User: The target is a response regulatory domain-containing protein from Rosistilla, possibly just one domain of it.

Target sequence: MMPHALLLSTDLFFASRIKSAATEAGYEMSMGKSVEKVTLKDDLRVVIVDLATTGSTVEAISEHIHQQTPTAKLIAFGPHVQTGRLDAAREAGFDLVLTRGQLDRGLSQLFPEL

Starting nanobody: EVQLVESGGGLVQAGGSLGLSCSASGLTFSSYSFGWYRQAPGKQREFVARIFSNGVTIYADTVKGRFTISRDNAKNTVYLQMNSLKPEDTAVYYCSSHGIFVPDYWGQGTLVTVSS

Computed backbone of the complex, before any changes:
């Protein structure tokens, strides 16, 4: 079973870049908008959340993921100027919260070692 | 080698209290977040609480106000204080360690039984 990643975003530019990095890391990736409406695949290792375009609150995402797939890493990213959204994700229990620039520089580092 | 060892489980009456401990070795304790999870017979493992290296804590709705997670970096130990226990809290409780770019580690679990 290949490890799986989930991206919660509607931004196709970031989705394309993140998917390329997932493929290079040996991950299959699915994409969705709202955490409540996606099917969580087997062996889900990482959930990546685009704070600018996700359809769910960071609290709802955190609760859902921690309940349904407790071993998955929960990573958020967003515009550096949206400090309120970045801080809310940190307080909601995300494992890593990045600016868009940090995400771009660290794409290969998003995926847990196999 | 990372090892997590839970202790403190046992039988307690509904309404009572119980404290769990999780000793961690083989990791740089202060740089990890830690969690408590539980699994009742016939059910999926469920999230209970998590504490991050910066001190942030989060709780499942079912335990808010009753359970408190804490850590002591000097003793490499994570705690779960459980108050106002209910029969629904009966489960094997697992300690876990969470690093961003390393695998999670899990303890063997400690059984908590809450009798009515």
């Amino acid at each position: 079973m290949m490890p799986h990643a989930l991206l919660l975003s509607t931004d196709l530019f970031f989705a394309s870049r993140i998917k390329s990095a997932a493929t290079e890391a040996g991950y299959e990736m699915s994409m969705g908008k709202s955490v409540e409406k996606v099917t969580l695949k087997d062996d889900l290792r990482v959930v990546i959340v685009d704070l600018a375009t996700t359809g769910s609150t960071v609290e709802a995402i955190s609760e859902h993921i921690h309940q349904q797939t407790p071993t998955a890493k929960l990573i958020a990213f967003g515009p550096h100027v949206q400090t309120g959204r970045l801080d809310a994700a940190r307080e909601a229990g995300f494992d890593l919260v990045l600016t868009r620039g940090q995400l771009d520089r660290g794409l290969s580092q998003l995926f847990p070692e196999l | 080698e990372v090892q997590l060892v839970e202790s403190g489980g046992g039988l307690v009456q509904a309404g009572g209290s119980l404290g769990l401990s999780c000793s961690a070795s083989g990791l740089t304790f202060s740089s990890y977040s830690f969690g408590w999870y539980r699994q009742a017979p016939g059910k999926q493992r469920e999230f209970v609480a998590r504490i991050f290296s910066n001190g942030v804590t989060i709780y499942a709705d079912t335990v808010k106000g009753r359970f408190t997670i804490s850590r002591d970096n000097a003793k490499n130990t994570v705690y779960l204080q459980m108050n106002s226990l209910k029969p629904e809290d009966t489960a094997v409780y697992y300690c876990s360690s969470h690093g961003i770019f390393v695998p999670d580690y899990w303890g063997q679990g400690t059984l908590v039984t809450v009798s009515s």

Where is the site?

Model: It spans the target's helix residues H66 and E91, strand residues K73, I75 and L96, loops around P70 and D95, and the stretch from Q109 onward. Numbering is sequential along each chain, not an antibody scheme. All structures and binding outcomes here are computed, with no measurements behind them. Each candidate is compared with the template, the best design so far.

User: After S31D+H98R, does binding go down?

Model: No, predicted binding goes up, and this becomes the template. In the binder's CDR3, H98 only grazed target P70 and K73. R98 hydrogen-bonds to the P70 and A72 backbone, packs on K73 and takes over binder R50's salt bridge with target D95. Arginine's reach and charge probably help, though the edits aren't separated. CDR1 position 31 has no steady contact either way.

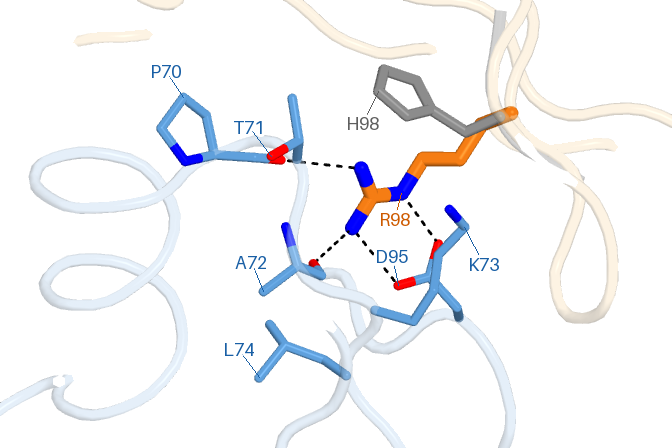
H98R near target P70, A72, K73 and D95, with the old side chain gray, the new orange and target residues blue. These views use one predicted model apiece and draw its polar contacts as dashes; the text follows the consensus of the predictions, so the two can differ.

User: Is S53P deleterious?

Model: No, it is predicted to be neutral, so the template stays. Neither side chain at this CDR2 position steadily touches the target, though CDR3 gains contacts with target L96 and K73.

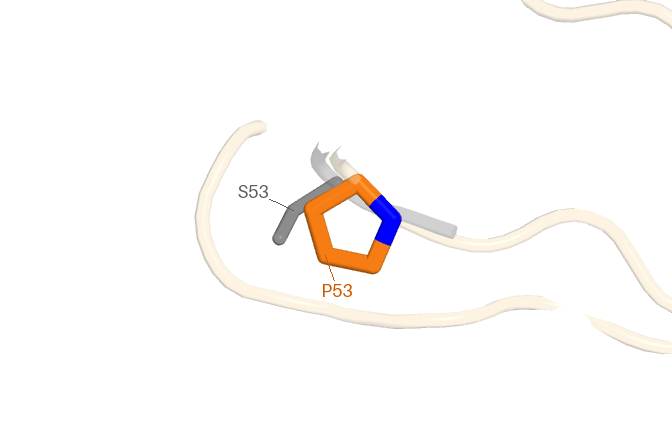
S53P, with no target residue close enough to draw.

User: Does V56K enhance affinity over the template?

Model: No, predicted affinity is greatly diminished. CDR2's V56 packs against target E91, and the variant has no reliable pose. Lysine might seem to suit a glutamate, but compact nonpolar packing may matter more here.

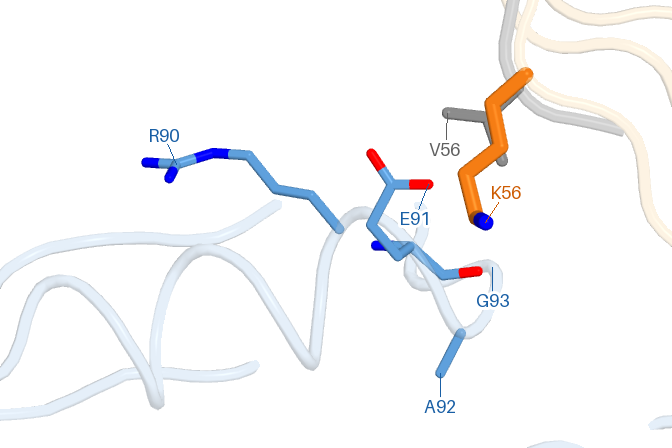
V56K laid onto the template's pose, near target R90, E91 and G93.

User: Rate R50Y+V102Y+D104T.

Model: Very harmful, by prediction, with no dependable pose. In the template, CDR2's R50 hydrogen-bonds to target H66, while CDR3's V102 brushes target K73 and D104 forms a salt bridge with it. Threonine cannot keep that charge pair, but any of the edits could be responsible.

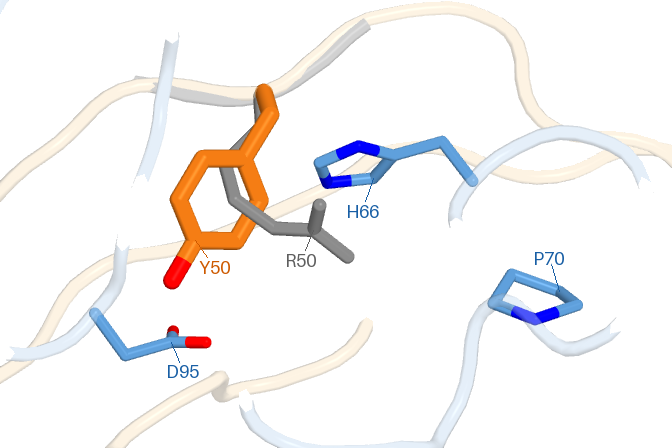
R50Y laid onto the template's pose, near target H66, P70 and D95.

User: Does S53P+G99L+F101L undermine what the template does well?

Model: No, it is predicted to build on it, and all three edits carry forward. L99 keeps glycine's backbone hydrogen bond to target K73. L101 packs on target Q109 as phenylalanine did and adds a backbone-to-backbone bond with E113. Binder I100 gains a bond to K73, and framework Y37 gains one to target P70 as R98 loses its own. Since S53P alone is neutral, a better-seated CDR3 is a plausible cause.

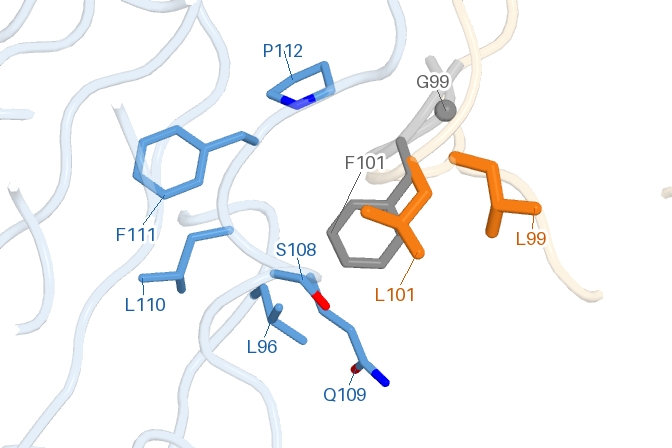
F101L and G99L near target L96, Q109 and F111.

User: Does R98Y+I100L+L101W reduce the binder's hold?

Model: Yes, the modelled hold is sharply reduced, and no convincing pose emerges. Tyrosine cannot replace R98's salt bridge with target D95. The other edits reshape the side chains lying on target I75 and Q109, so the blame cannot be assigned.

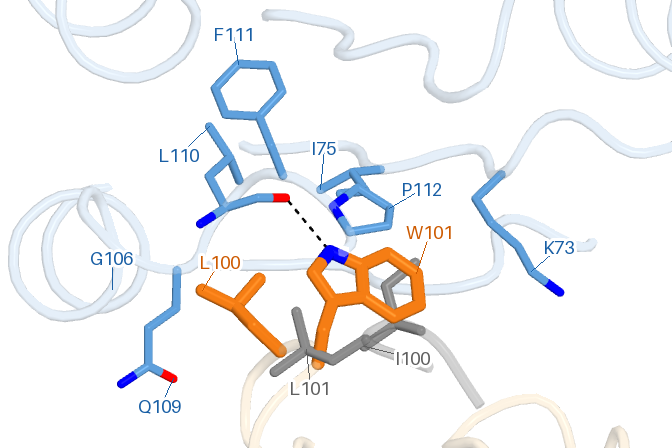
L101W and I100L near target K73, I75 and Q109.

User: With R98M alone, does binding go down?

Model: Yes, predicted binding falls steeply, leaving no trustworthy pose. Methionine is long, but lacks the charged tip that pairs with target D95 and bonds to the T71 and A72 backbone. Length alone appears insufficient.

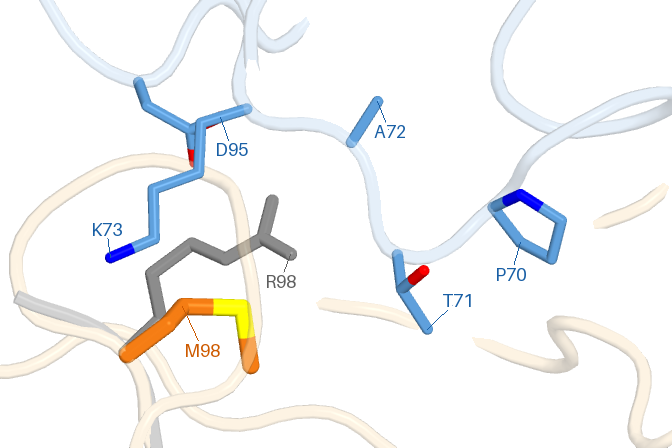
R98M laid onto the template's pose, near target T71, A72, K73 and D95.

User: Is R50I+F52L deleterious?

Model: Yes, severely so in the prediction, with the pose uncertain. R50 only skims target D95 in this template, while CDR2's F52 lies against target G93, F94 and D95. Losing that flat ring may hurt, though the edits aren't separated.

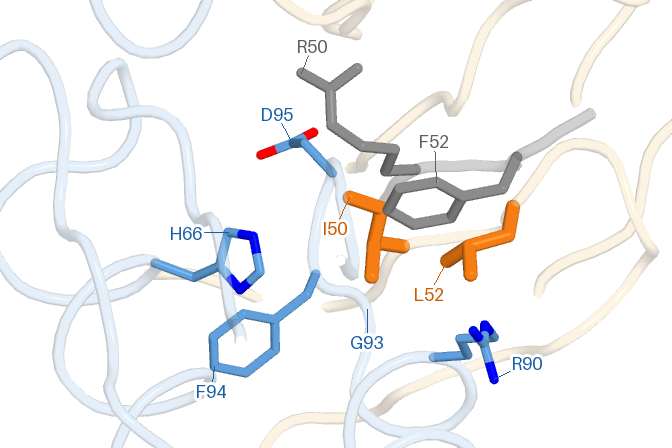
F52L and R50I near target H66, G93, F94 and D95.

User: Does V102E enhance affinity?

Model: Yes, predicted affinity is enhanced, making this the template. Both residues bond to target K73 through their backbone, so the contacts don't explain the gain. Glutamate may simply suit an exposed spot in a loop facing lysine.

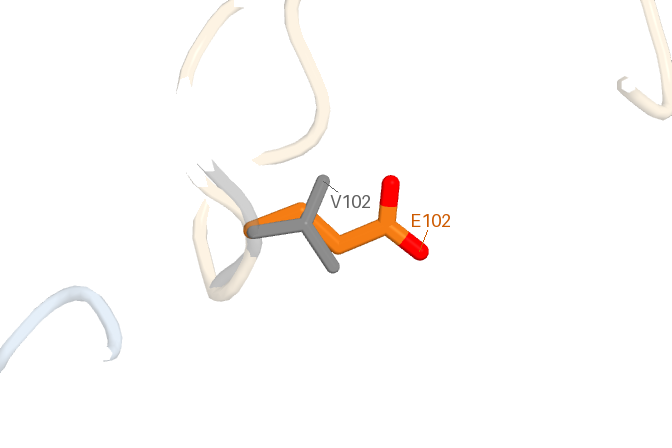
V102E, with no target residue close enough to draw.

User: Rate S33D+I100G.

Model: Very harmful, the prediction suggests, with no settled pose. Glycine removes the side chain that packs on target K73, I75 and L96. CDR1's S33 lightly touches target D95, which an aspartate could repel. Either edit might account for the loss.

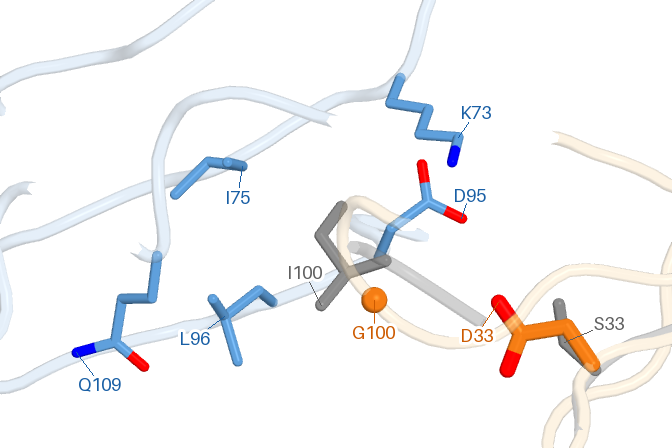
I100G and S33D laid onto the template's pose, near target I75, D95 and L96.

User: Does P103L undermine the template?

Model: Yes, it is predicted to bind worse. CDR3's P103 grazes target E113, and leucine grazes both E113 and R45. Such faint contacts explain little; proline's rigidity may help shape the loop.

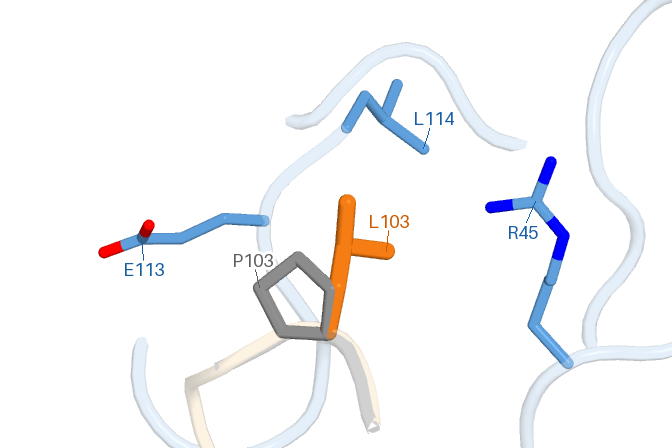
P103L near target R45, E113 and L114.

User: Does D104S reduce the hold?

Model: Yes, the computed hold is far weaker, and no reliable pose remains. Short, neutral serine cannot form D104's salt bridge with target K73. This single edit suggests that the charge pair matters.

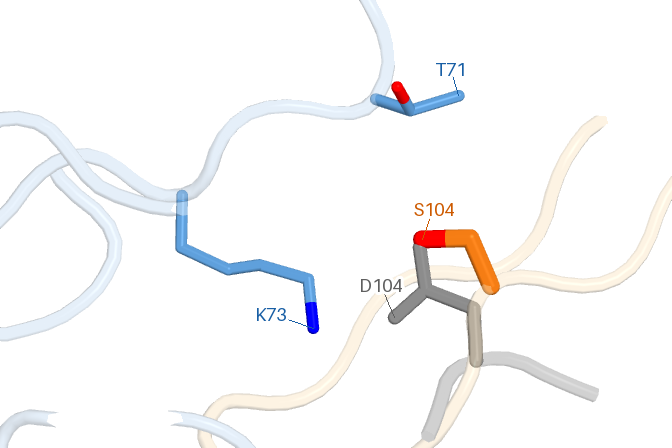
D104S near target T71 and K73.

User: After R50V, does binding go down?

Model: Yes, it drops heavily in the prediction, with no clear pose. R50's slight contact with target D95 hardly explains that. Its positive charge near the aspartate, or support for neighboring binder residues, may count.

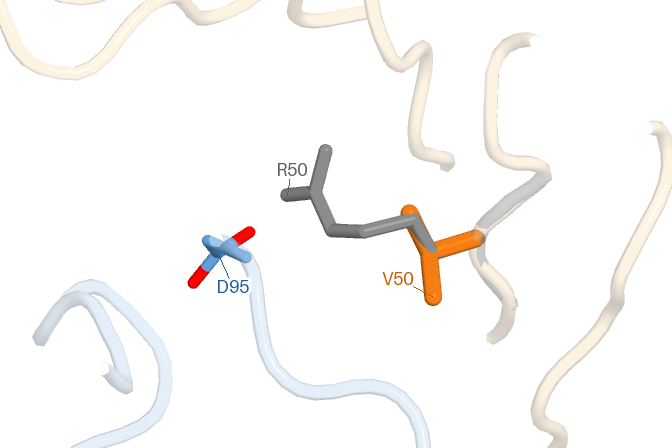
R50V laid onto the template's pose, near target D95.

User: Is R98N+I100L+L101F deleterious?

Model: Yes, it is predicted to be highly deleterious, and the pose is unresolved. Asparagine lacks the reach and charge for target D95, consistent with the R98M result. That leaves the effects of leucine near target I75 and phenylalanine near Q109 unknown.

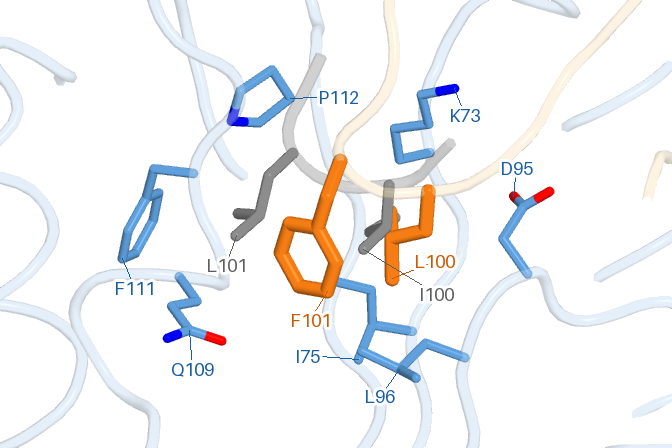
I100L and L101F near target I75, L96 and Q109.

User: Does I100V enhance affinity?

Model: Yes, modelled affinity is enhanced, and V100 enters the template. It keeps the backbone bond to target K73 and the packing on I75 and L96, while trading packing on K73 for D95. Binder R98 loses its bond to target A72, and L99 its bond to K73. The smaller branched side chain perhaps fits well enough to outweigh those losses.

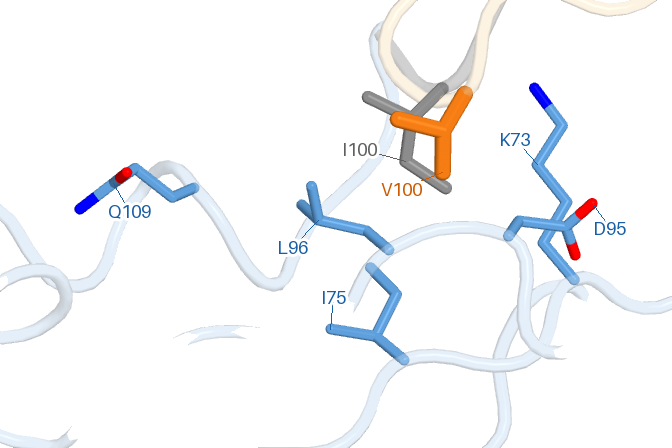
I100V near target K73, I75, D95 and L96.

User: Rate E102Y+P103R+D104Q.

Model: Very harmful, as computed, without a credible pose. It removes two negative charges, including D104's salt bridge to target K73, and swaps the proline for a positive residue. That probably suits the lysine poorly, though no edit is isolated.

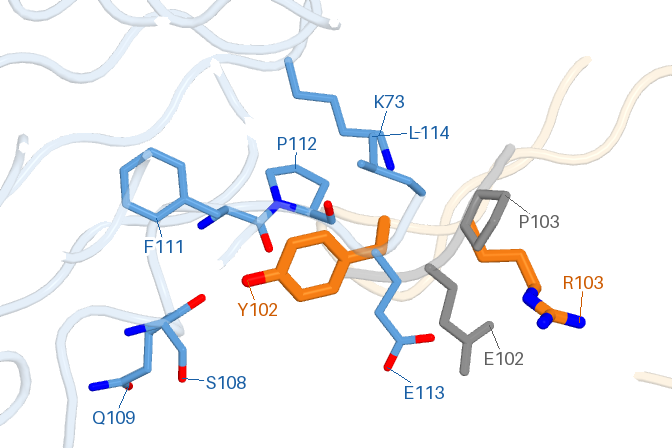
E102Y and P103R laid onto the template's pose, near target K73, E113 and L114.

User: Does F52T undermine the template?

Model: Yes, badly, according to the prediction. F52 covers target G93 and F94, whereas threonine scarcely reaches G93. Binder R50, R98 and L99 gain hydrogen bonds, but Y37 loses its bond to target P70 and R98 its packing on D95. The new bonds apparently cannot replace a broad ring against the surface that glycine leaves open.

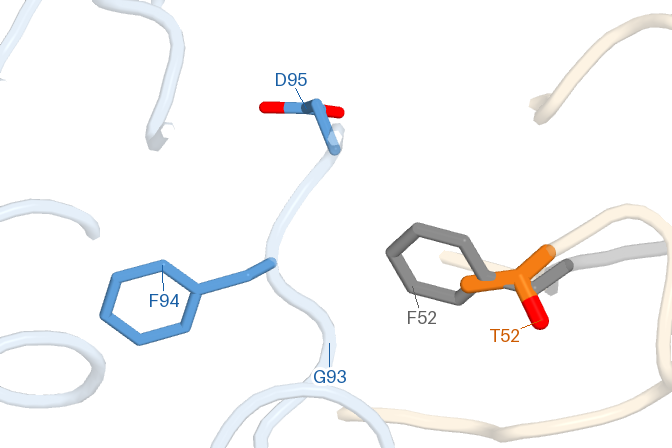
F52T near target G93, F94 and D95.

User: Does S33D+I58V+L101F reduce the hold?

Model: Yes, the expected hold is much reduced, with no firm pose. Aspartate again sits near target D95, valine shortens the CDR2 side chain packing on target H66 and G93, and phenylalanine adds bulk by Q109. Their separate effects are unknown.

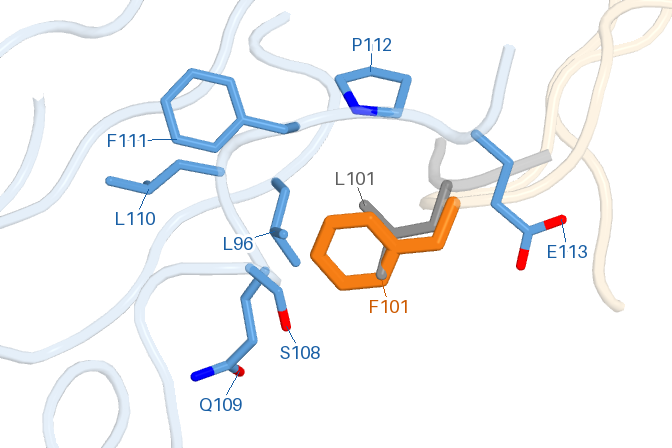
L101F laid onto the template's pose, near target L96, Q109 and E113.

User: Which design is best overall?

Model: The one carrying S31D+S53P+H98R+G99L+I100V+F101L+V102E. It is predicted to bind far better than the start, with a confidently modelled interface.

Final sequence: EVQLVESGGGLVQAGGSLGLSCSASGLTFSDYSFGWYRQAPGKQREFVARIFPNGVTIYADTVKGRFTISRDNAKNTVYLQMNSLKPEDTAVYYCSSRLVLEPDYWGQGTLVTVSS

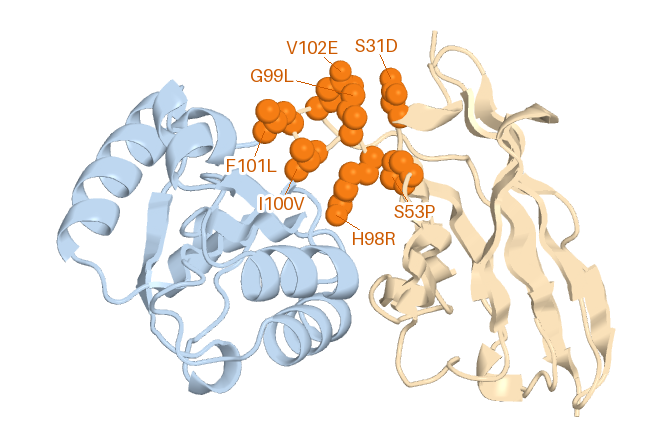
The final complex, with the target pale blue, the binder pale orange and side chains that differ from the start as orange spheres.

User: What does this target want from a binder?

Model: The predictions favor a CDR3 with arginine at 98 for target D95, aspartate at 104 for target K73, and backbone bonds to K73 and E113. They favor compact valine at 100 against target I75 and L96, glutamate at 102 and proline at 103. Leucine at 101 fits by target Q109, though it is never tested alone.

Elsewhere, they favor the binder's F52 ring over target G93 and F94, V56 against E91, and R50 despite its faint contact. Binder Y37, F47, I58 and W106 add packing around target H66, P70 and T71.

They argue against removing the charges at binder positions 50, 98 or 104, shrinking 52, or placing lysine at 56 or leucine at 103. Aspartate at 33 and glycine or leucine at 100 are suspect, but appear only alongside other edits.